# Fitting a helical minibinder to an acidic face of a Vibrio YhcH/YjgK/YiaL protein

This site on a YhcH/YjgK/YiaL family protein from an unclassified Vibrio mixes acidic loops with strands bearing hydrophobic side chains. A binder has to cover the nonpolar patches while giving nearby carboxylates and backbone groups partners to replace the water it displaces.

Target sequence: MHCSDIHSLDNNNLIHQFISRALKLELSSLELGVTKIDEDHFFVVKVHDNDRALDDSQIEIHRSYIDVHLVLAGQETLTYAIKPATSAFMDGKKFDNDVEFVESVNNEQSVTLNEGEFVVFYPGEWHRPMVSKSGGQPINKVVIKIDSSLYNSTSSHS

Starting binder, 63 residues long: MRRRNRRFLERLFARFERQLRQALEAFEKNGGNLSRLIEMMEYYLKYFRGQLKAFIRRYRREQ

Predicted starting complex, target first:
């Protein structure tokens, strides 16, 4: 889990390099839904929707994809667990379609993102996006999806 | 069914309906690209199915 913003991108940070590539799409003008940058390996999901109360939400986790949640307009609060999922959980689940959901995790913390700010969740990191005390607050955001195979194998590329 | 469970399902269904309508609107704006429509709908369906499965596990525990 790592927080930053689009004005503080570090050229030596591999995830920030992927974020810089995504920014070239002019994210504010994208159609809602999926826009591919590199097939299923690297894509953006444009979202415009209301947040929800914690009781109306679920915690999610990914097996292979790195999530970058970037706010374009409004304010997004997310929760996350301090500790990643255990190896037993990660190995014991099928992760049909790369995602699993649970009701609760231990030691949930929150982060609030303003316009241009983002949070990175690596595979195995629990997160609950788009939540607020009462729900109903509109958010414009993107989720940048990066297959961890791209992240792990970038240095072997030739 | 408990009120909290009914409310959760109603909001899950409404969110999924909004996502499908967004996919249809994008289809109309992009000149009717059917492959893109299917891709978007399959993406939203993956999340809906996962969320529904998690709800079902909760519901069974409460019985």
């Amino acid at each position: 889990m790592h927080c930053s913003d689009i004005h503080s991108l570090d050229n030596n940070n591999l995830i920030h390099q992927f974020i810089s590539r995504a920014l070239k799409l002019e994210l504010s003008s994208l159609e809602l839904g999926v826009t591919k940058i590199d097939e299923d390996h690297f894509f953006v999901v444009k979202v415009h929707d209301n947040d929800r109360a914690l009781d109306d939400s679920q915690i999610e986790i990914h097996r292979s994809y790195i999530d970058v949640h970037l706010v374009l307009a409004g304010q997004e609060t997310l929760t996350y667990a301090i500790k990643p999922a255990t190896s037993a959980f990660m190995d014991g689940k099928k992760f049909d379609n790369d995602v699993e959901f649970v009701e609760s995790v231990n030691n949930e913390q929150s982060v609030t993102l303003n316009e241009g700010e983002f949070v990175v969740f690596y595979p195995g990191e629990w997160h609950r996006p788009m939540v607020s005390k009462s729900g109903g607050q509109p958010i414009n955001k993107v989720v940048i999806k990066i297959d961890s195979s791209l992240y792990n194998s970038t240095s072997s590329h030739s | 069914m408990r009120r909290r469970n009914r409310r959760f399902l109603e909001r899950l269904f409404a969110r999924f309906e909004r996502q499908l309508r967004q996919a249809l609107e994008a289809f109309e704006k992009n000149g009717g690209n059917l492959s893109r429509l299917i891709e978007m709908m399959e993406y939203y369906l993956k999340y809906f199915r996962g969320q529904l499965k998690a709800f079902i596990r909760r519901y069974r525990r409460e019985q």

All structures and outcomes here are computed, with each verdict resting on the score of a predicted interface and none on an experiment. Each round modifies the parent, the best design up to that point. Substitutions are always in the binder, and target residues are labelled as such.

## Round 1: Arg11 to Lys, Tyr47 to Met

Arg11, in the first helix, forms a salt bridge with target Asp56. Tyr47, in the second, rests against target Val99 and Phe101.

The score is essentially unchanged, and the starting design remains the parent. Lys11 keeps the salt bridge, while Met47 retains target Phe101 but loses Val99. Preserving the charge and some of the packing appears to be enough.

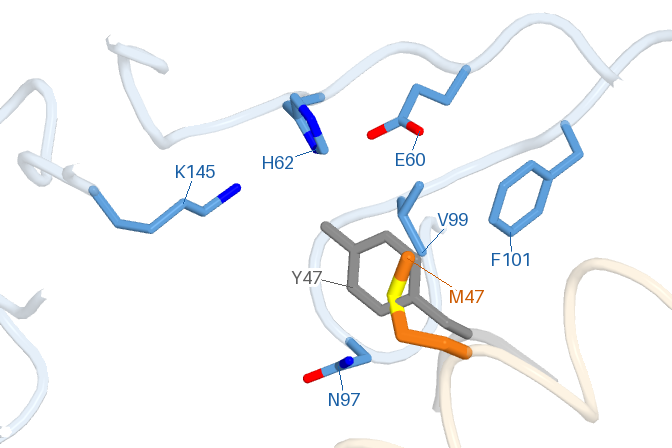
Tyr47 to Met near target Val99 and Phe101, with the old side chain gray, the new one orange and target residues blue. The close-ups each come from a single predicted structure, whose polar contacts are dashed; a bond that most other predictions lack is treated as absent in the text.

## Round 2: Arg15 to Gln, Ala54 to Tyr

In the first helix, Arg15 lies near the similarly charged target Arg52. In the second, Ala54 sits against target Phe101.

By the score this variant is far inferior, and it is dropped. Gln15 finds no lasting partner. Tyr54 spreads across target Gln58, Phe101, Val102 and Glu103, but binder Gln51 loses its hydrogen bond and packing with target Gln58. The large ring may disturb a close fit, although the loss of Arg15 could also contribute.

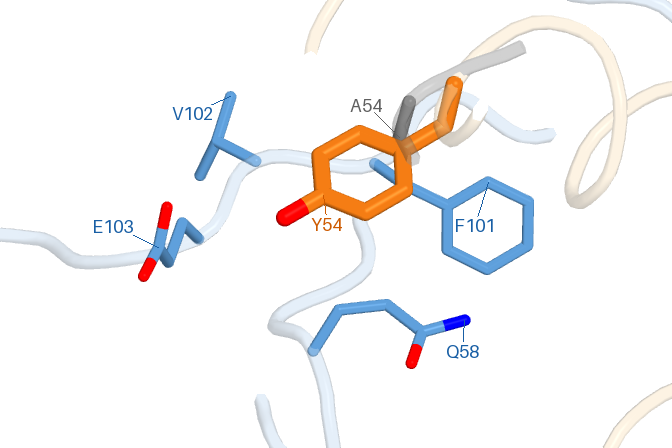
Ala54 to Tyr, with target Gln58, Phe101, Val102 and Glu103.

## Round 3: Gln22 to Tyr, Asn30 to His

Gln22, in the first helix, touches target Leu32 and hydrogen bonds to the backbone of target His48. Asn30, in the binder's loop, only grazes target Glu31.

The variant scores level with the parent, which stays. Tyr22 reproduces the glutamine's contacts, and His30 adds packing and a hydrogen bond with target Glu31. That bond may gain little because water can serve the same purpose.

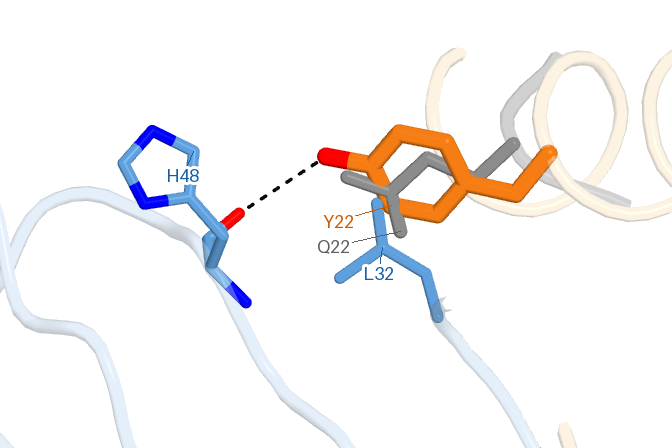
Gln22 to Tyr beside target Leu32 and His48.

## Round 4: Ala26 to Val, Tyr47 to Arg

Ala26, late in the first helix, scarcely reaches target Glu31, while Tyr47 lies on target Val99 and Phe101.

The pair is superior by the score and is carried forward. Val26 settles against target Glu31, and Arg47 forms a salt bridge with target Glu60 while still touching Phe101. Arginine plausibly suits a spot with an acid beside a ring, since it offers both a charge and a hydrocarbon stem. This round cannot divide the credit between the substitutions.

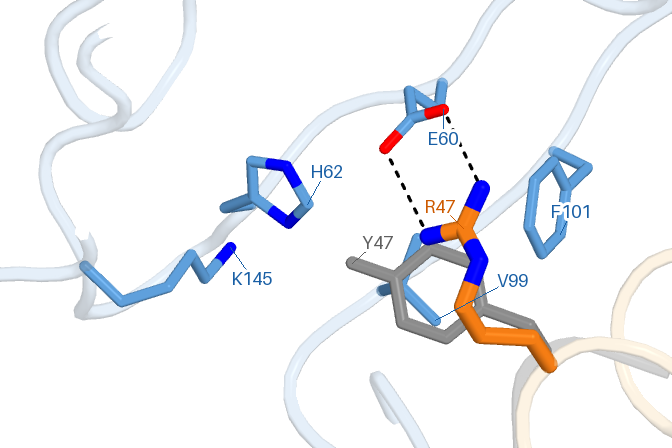
Tyr47 to Arg among target Glu60, Val99 and Phe101.

## Round 5: Arg15 to Trp, Glu39 to Trp

In the new parent, Arg15 leans on target Arg52 and hydrogen bonds to the backbone of target Asp56. Glu39, in the second helix, pairs with target Lys36.

The score marks this design as inferior, so neither substitution is kept. Trp15 merely brushes target Asp49, as Trp39 does target Val34 and Asp40. The likely cost is giving up polar interactions for rings that find little to lie against.

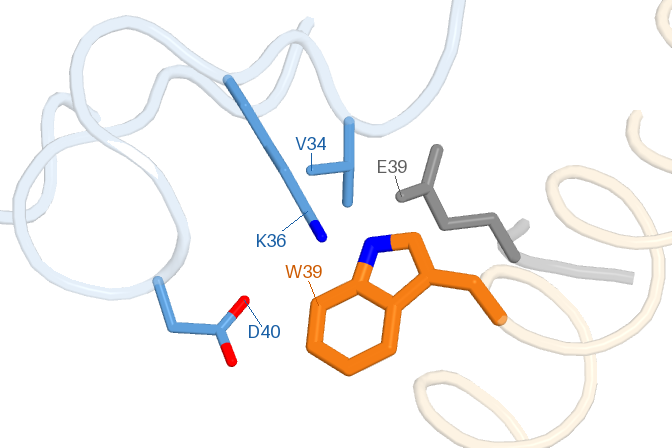
Glu39 to Trp near target Val34, Lys36 and Asp40.

## Round 6: Arg36 to Tyr, Gln51 to Met

Both positions are in the second helix. Arg36 forms a salt bridge with target Glu31 and hydrogen bonds to the target backbone at Glu31, Leu32 and Val34. Gln51 contacts target Gln58 and Phe101.

The score hardly moves, and the parent stands. Met51 preserves the glutamine's contacts, including a hydrogen bond from its own backbone to target Gln58. Tyr36 makes only glancing contact, and the contacts do not explain why losing the arginine's bonds costs so little.

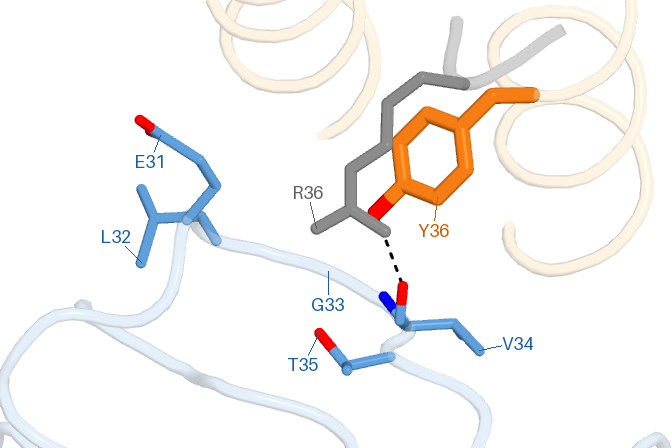
Arg36 to Tyr alongside target Glu31 through Thr35.

## Round 7: Asn30 to Ile, Lys46 to Phe

Asn30 lies just within reach of target Glu31, and Lys46, in the second helix, rests on target Asn97.

The result is comparable by the score and is not adopted. Ile30 packs against target Glu31 and Phe46 against target Asn97. Both partners are polar, so the added hydrophobic surface probably earns little.

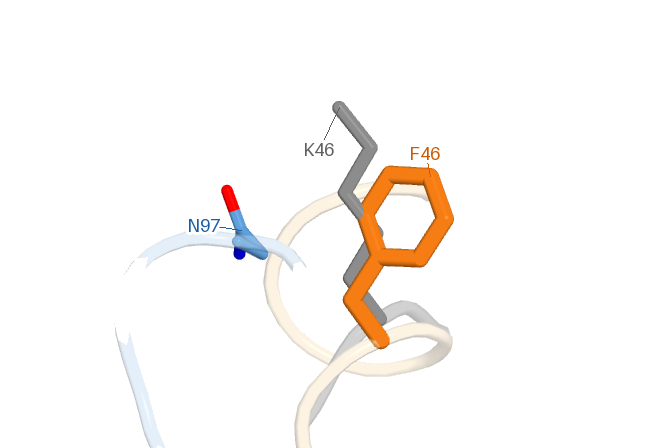
Lys46 to Phe next to target Asn97.

## Round 8: Arg36 to Lys, Glu39 to Asp

Binder Arg36 engages target Glu31 and the neighboring backbone, while binder Glu39 pairs with target Lys36. Each substitution shortens a side chain and keeps its charge.

This design is superior by the score and becomes the parent. Binder Lys36 retains the bridge to target Glu31 and the bonds to the Leu32 and Val34 backbone, adding packing and a hydrogen bond to target Thr35. Asp39 keeps its bridge and now touches target Val34. Together, the shorter side chains may let the helix fit this strand more snugly.

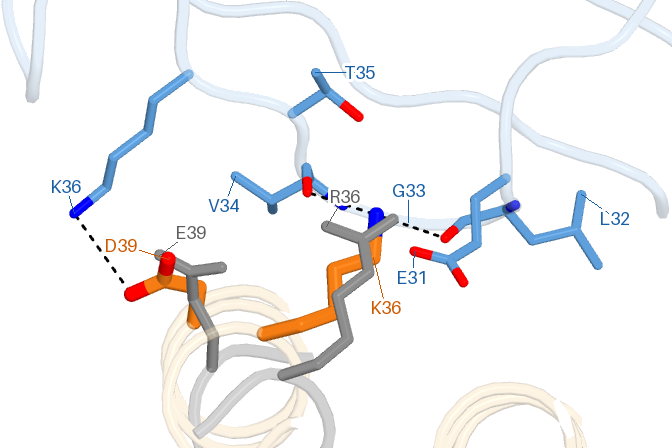
Arg36 to Lys and Glu39 to Asp, with target Glu31 through Lys36.

## Round 9: Arg11 to Lys, Val26 to Ala, Arg47 to Tyr

Arg11 pairs with target Asp56, Val26 touches target Glu31, and Arg47 spans target Glu60 and Phe101.

The score is about the same, leaving the parent in place. Lys11 loses the salt bridge but stays in contact, and Ala26 still reaches target Glu31. Tyr47 hydrogen bonds to target Glu60 and covers Val99 and Phe101, which may make up for the missing charge.

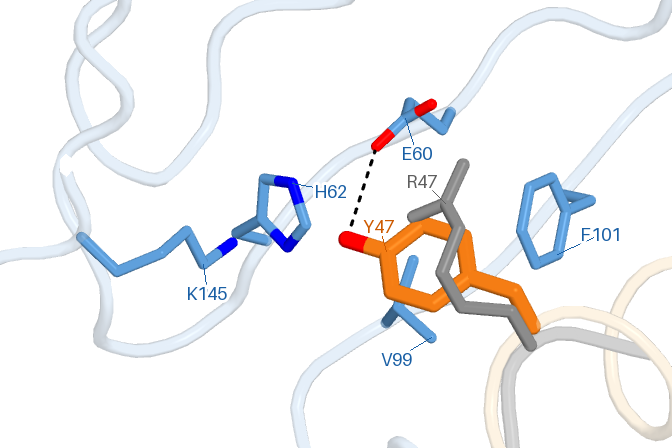
Arg47 to Tyr with target Glu60, Val99 and Phe101.

## Round 10: Val26 to Ala, Lys36 to Glu, Arg47 to Tyr

Binder Val26 and Lys36 both meet target Glu31, and the lysine also bonds to target Leu32, Val34 and Thr35. Arg47 pairs with target Glu60.

The combination proves inferior by the score and is discarded. Glu36 has no stable contact, Ala26 only skims target Leu32, and Tyr47 packs without bonding to target Glu60. Because round 9 tolerates the same changes at 26 and 47, the charge reversal is the likeliest cause: a carboxylate repels target Glu31 and cannot donate hydrogen bonds to backbone carbonyls.

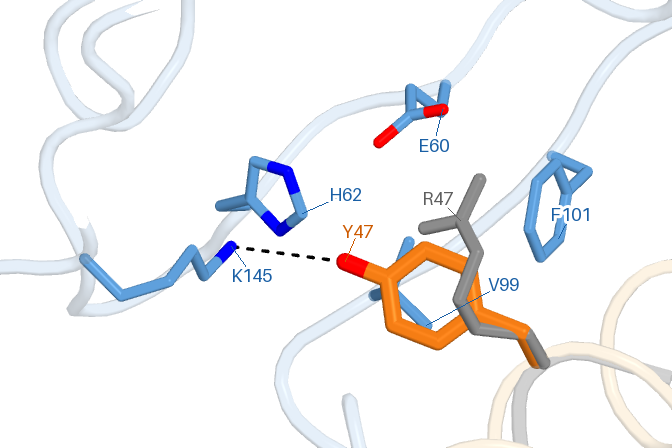
Arg47 to Tyr amid target Glu60, His62, Val99 and Phe101.

## Round 11: Arg47 to Tyr, Arg49 to Leu, Arg60 to Glu

Along the second helix, Arg47 bridges to target Glu60, Arg49 grazes target Asp96, and Arg60 has no consistent target partner.

By the score this is roughly a tie, and the parent is retained. Tyr47 hydrogen bonds to target Glu60 and lies on Val99 and Phe101, apparently an adequate replacement. Leu49 and Glu60 of the binder stay clear of the target, at positions with little contact to lose.

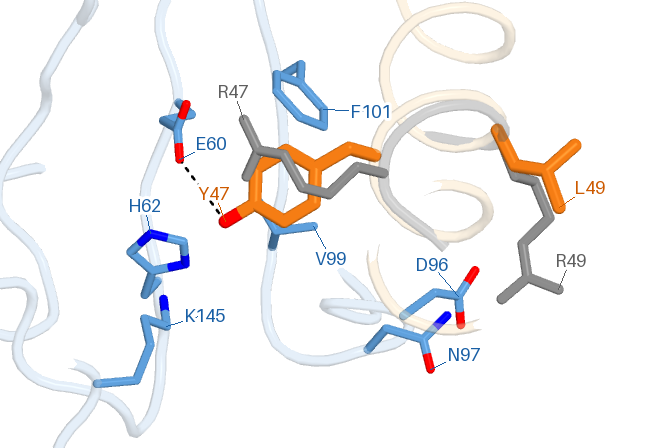
Arg47 to Tyr and Arg49 to Leu near target Glu60, Asp96, Val99 and Phe101.

## Round 12: Arg15 to Gln, Val26 to Arg

Arg15 lies against target Arg52 despite their shared charge, and Val26 against target Glu31.

The variant is inferior by the score and is set aside. Its new contacts look attractive: Gln15 hydrogen bonds to target Arg52, and Arg26 bonds to target Glu31, Thr35 and the nearby backbone. However, binder Lys36 already uses those groups, and binder Gln22 loses its bond to target His48. Competition between the cations is plausible, though Gln15 may share the blame.

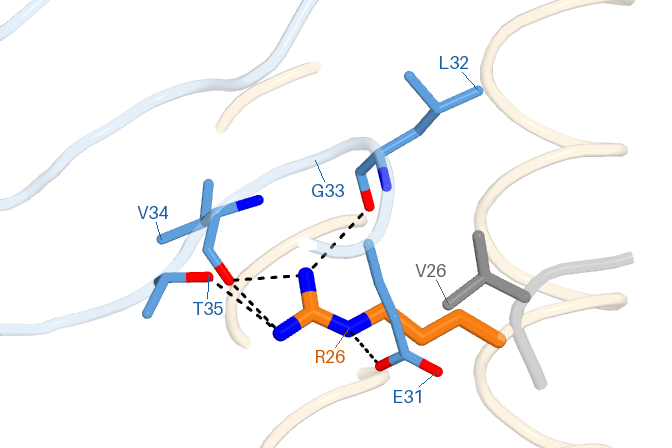
Val26 to Arg beside target Glu31 through Thr35.

## Round 13: Val26 to Arg, Met40 to Gln

Val26 contacts target Glu31, and Met40, in the second helix, covers target Gly33.

The score rates this pair inferior, so the parent continues. Both new side chains hydrogen bond to the backbone of target Leu32, but binder Gln22 lets go of target Leu32 and His48. With round 12, this suggests that arginine at 26 gains contacts at its neighbors' expense.

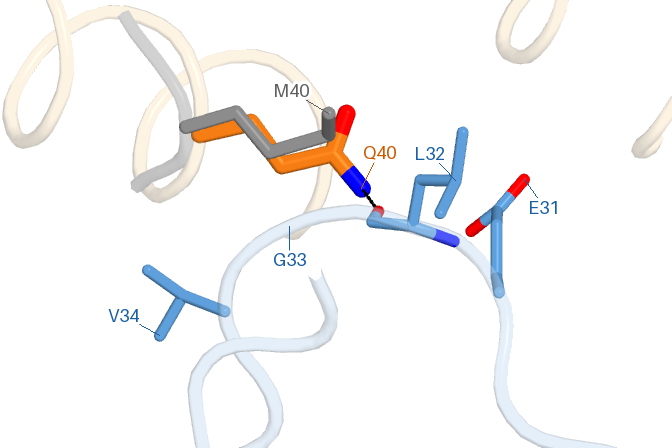
Met40 to Gln with target Glu31, Leu32, Gly33 and Val34.

## Round 14: Val26 to Trp, Lys46 to His, Arg49 to Gln

Val26 rests on target Glu31 and Lys46 on target Asn97, while Arg49 has marginal contact with target Asp96.

This design is far inferior by the score and goes no further. Trp26 hydrogen bonds to target Glu31, and His46 to target Asn97, which Gln49 just brushes. Meanwhile binder Gln22 loses its bond to target His48, and binder Lys36 its salt bridge. Crowding by the indole is a reasonable inference, though it is not tested alone.

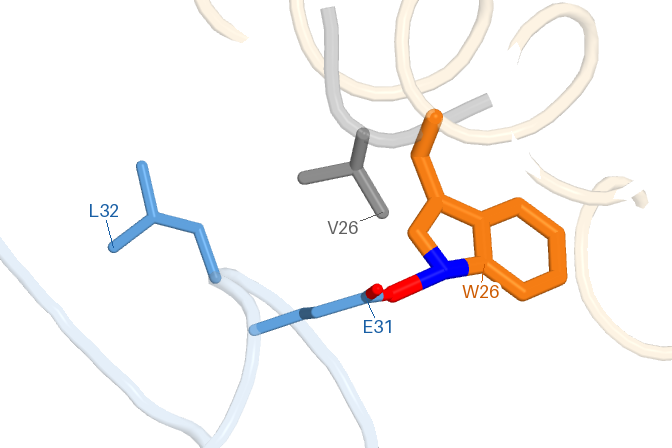
Val26 to Trp next to target Glu31 and Leu32.

## Round 15: Phe8 to Ala, Arg58 to Phe

Phe8, early in the first helix, covers target Asp56 and Gln58. Arg58, late in the second, forms a salt bridge with target Glu103.

The outcome is inferior by the score, and both original residues stay. Ala8 falls short of the target, and Phe58 touches target Glu103 without pairing with its charge. Either loss could account for the decline.

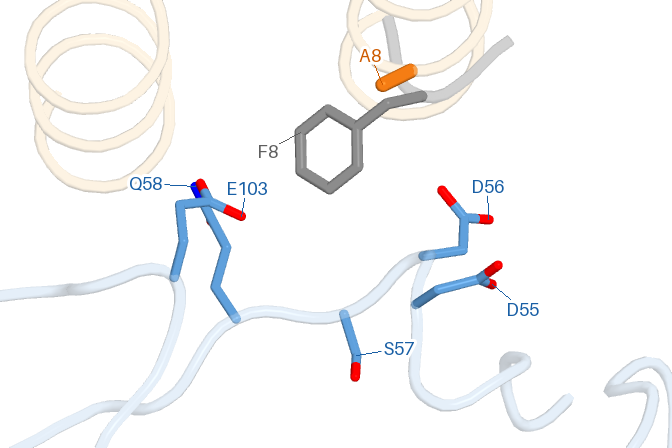
Phe8 to Ala near target Asp55 through Gln58 and Glu103.

## Round 16: Asn5 to Asp, Met40 to Thr, Gly50 to Gln

Asn5, in the first helix, makes no persistent target contact. In the second, Met40 covers target Gly33 and Gly50 hardly reaches target Phe101.

The score finds this variant superior, and all three substitutions are kept. Thr40 holds target Gly33 and adds a hydrogen bond to the target's Val34 backbone. Gln50 lies against target Asp96, Val99 and Phe101 and bonds to the Val99 backbone. Asp5 remains off the interface, and binder Lys36 loses its salt bridge. Filling the gap at 50 and satisfying backbone groups probably help, but no single contribution is isolated.

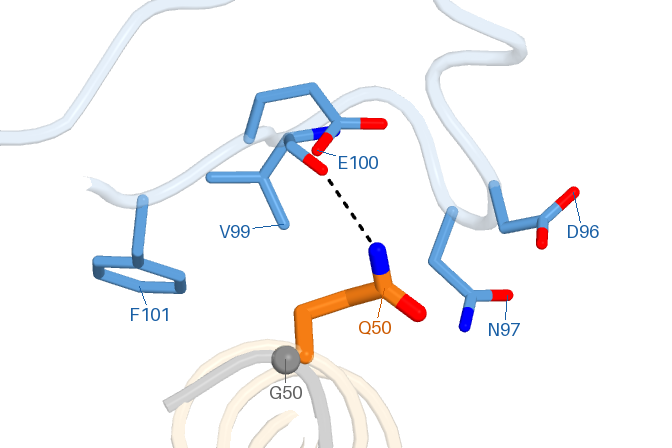
Gly50 to Gln among target Asp96, Val99 and Phe101.

## The combined substitutions

The best design overall comes from round 16 and includes the substitutions of rounds 4 and 8. It is far superior to the start by the score, and its interface is predicted with confidence.

Final sequence: MRRRDRRFLERLFARFERQLRQALEVFEKNGGNLSKLIDTMEYYLKRFRQQLKAFIRRYRREQ

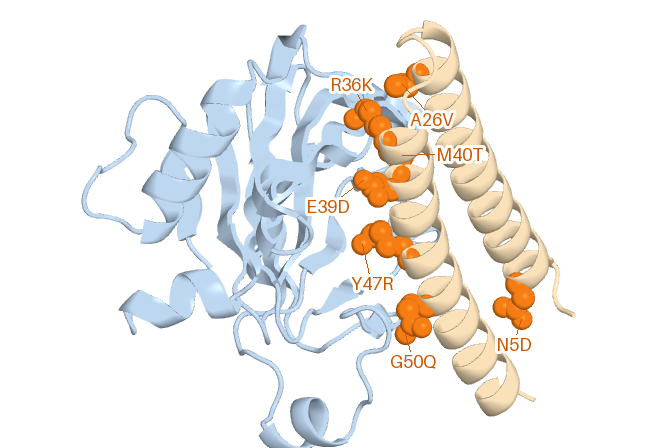
The final complex, with the target pale blue, the binder pale orange and side chains that differ from the start as orange spheres.

## What this target wants

The predictions favor cations facing the target's acids: binder positions 11, 18, 53, 57 and 58 meet target Asp56, Asp49, Asp96, Glu100 and Glu103, respectively, although 18, 53 and 57 are never varied. Binder Phe8 covers the target loop at Asp56 to Gln58, and binder Tyr43, also unvaried, covers target Val34, Phe43 and Val45.

Along target Glu31 to Lys36, the favored binder has compact Val26, a hydrogen bond donor in Lys36, a short acid in Asp39 and a small polar residue in Thr40. Position 22 appears to need a side chain that reaches the target's His48 backbone, as glutamine and tyrosine do. Around target Phe101, the models favor Gln50, a small residue at 54, and arginine or tyrosine at 47 to reach target Glu60.

They argue against bulk at 26, 39 or 54, an acid at 36, and replacing Arg15 or the Phe8 and Arg58 pair, though each warning comes from combined substitutions. A new contact is worth judging by what its neighbors lose, since several inferior variants add hydrogen bonds while displacing existing ones.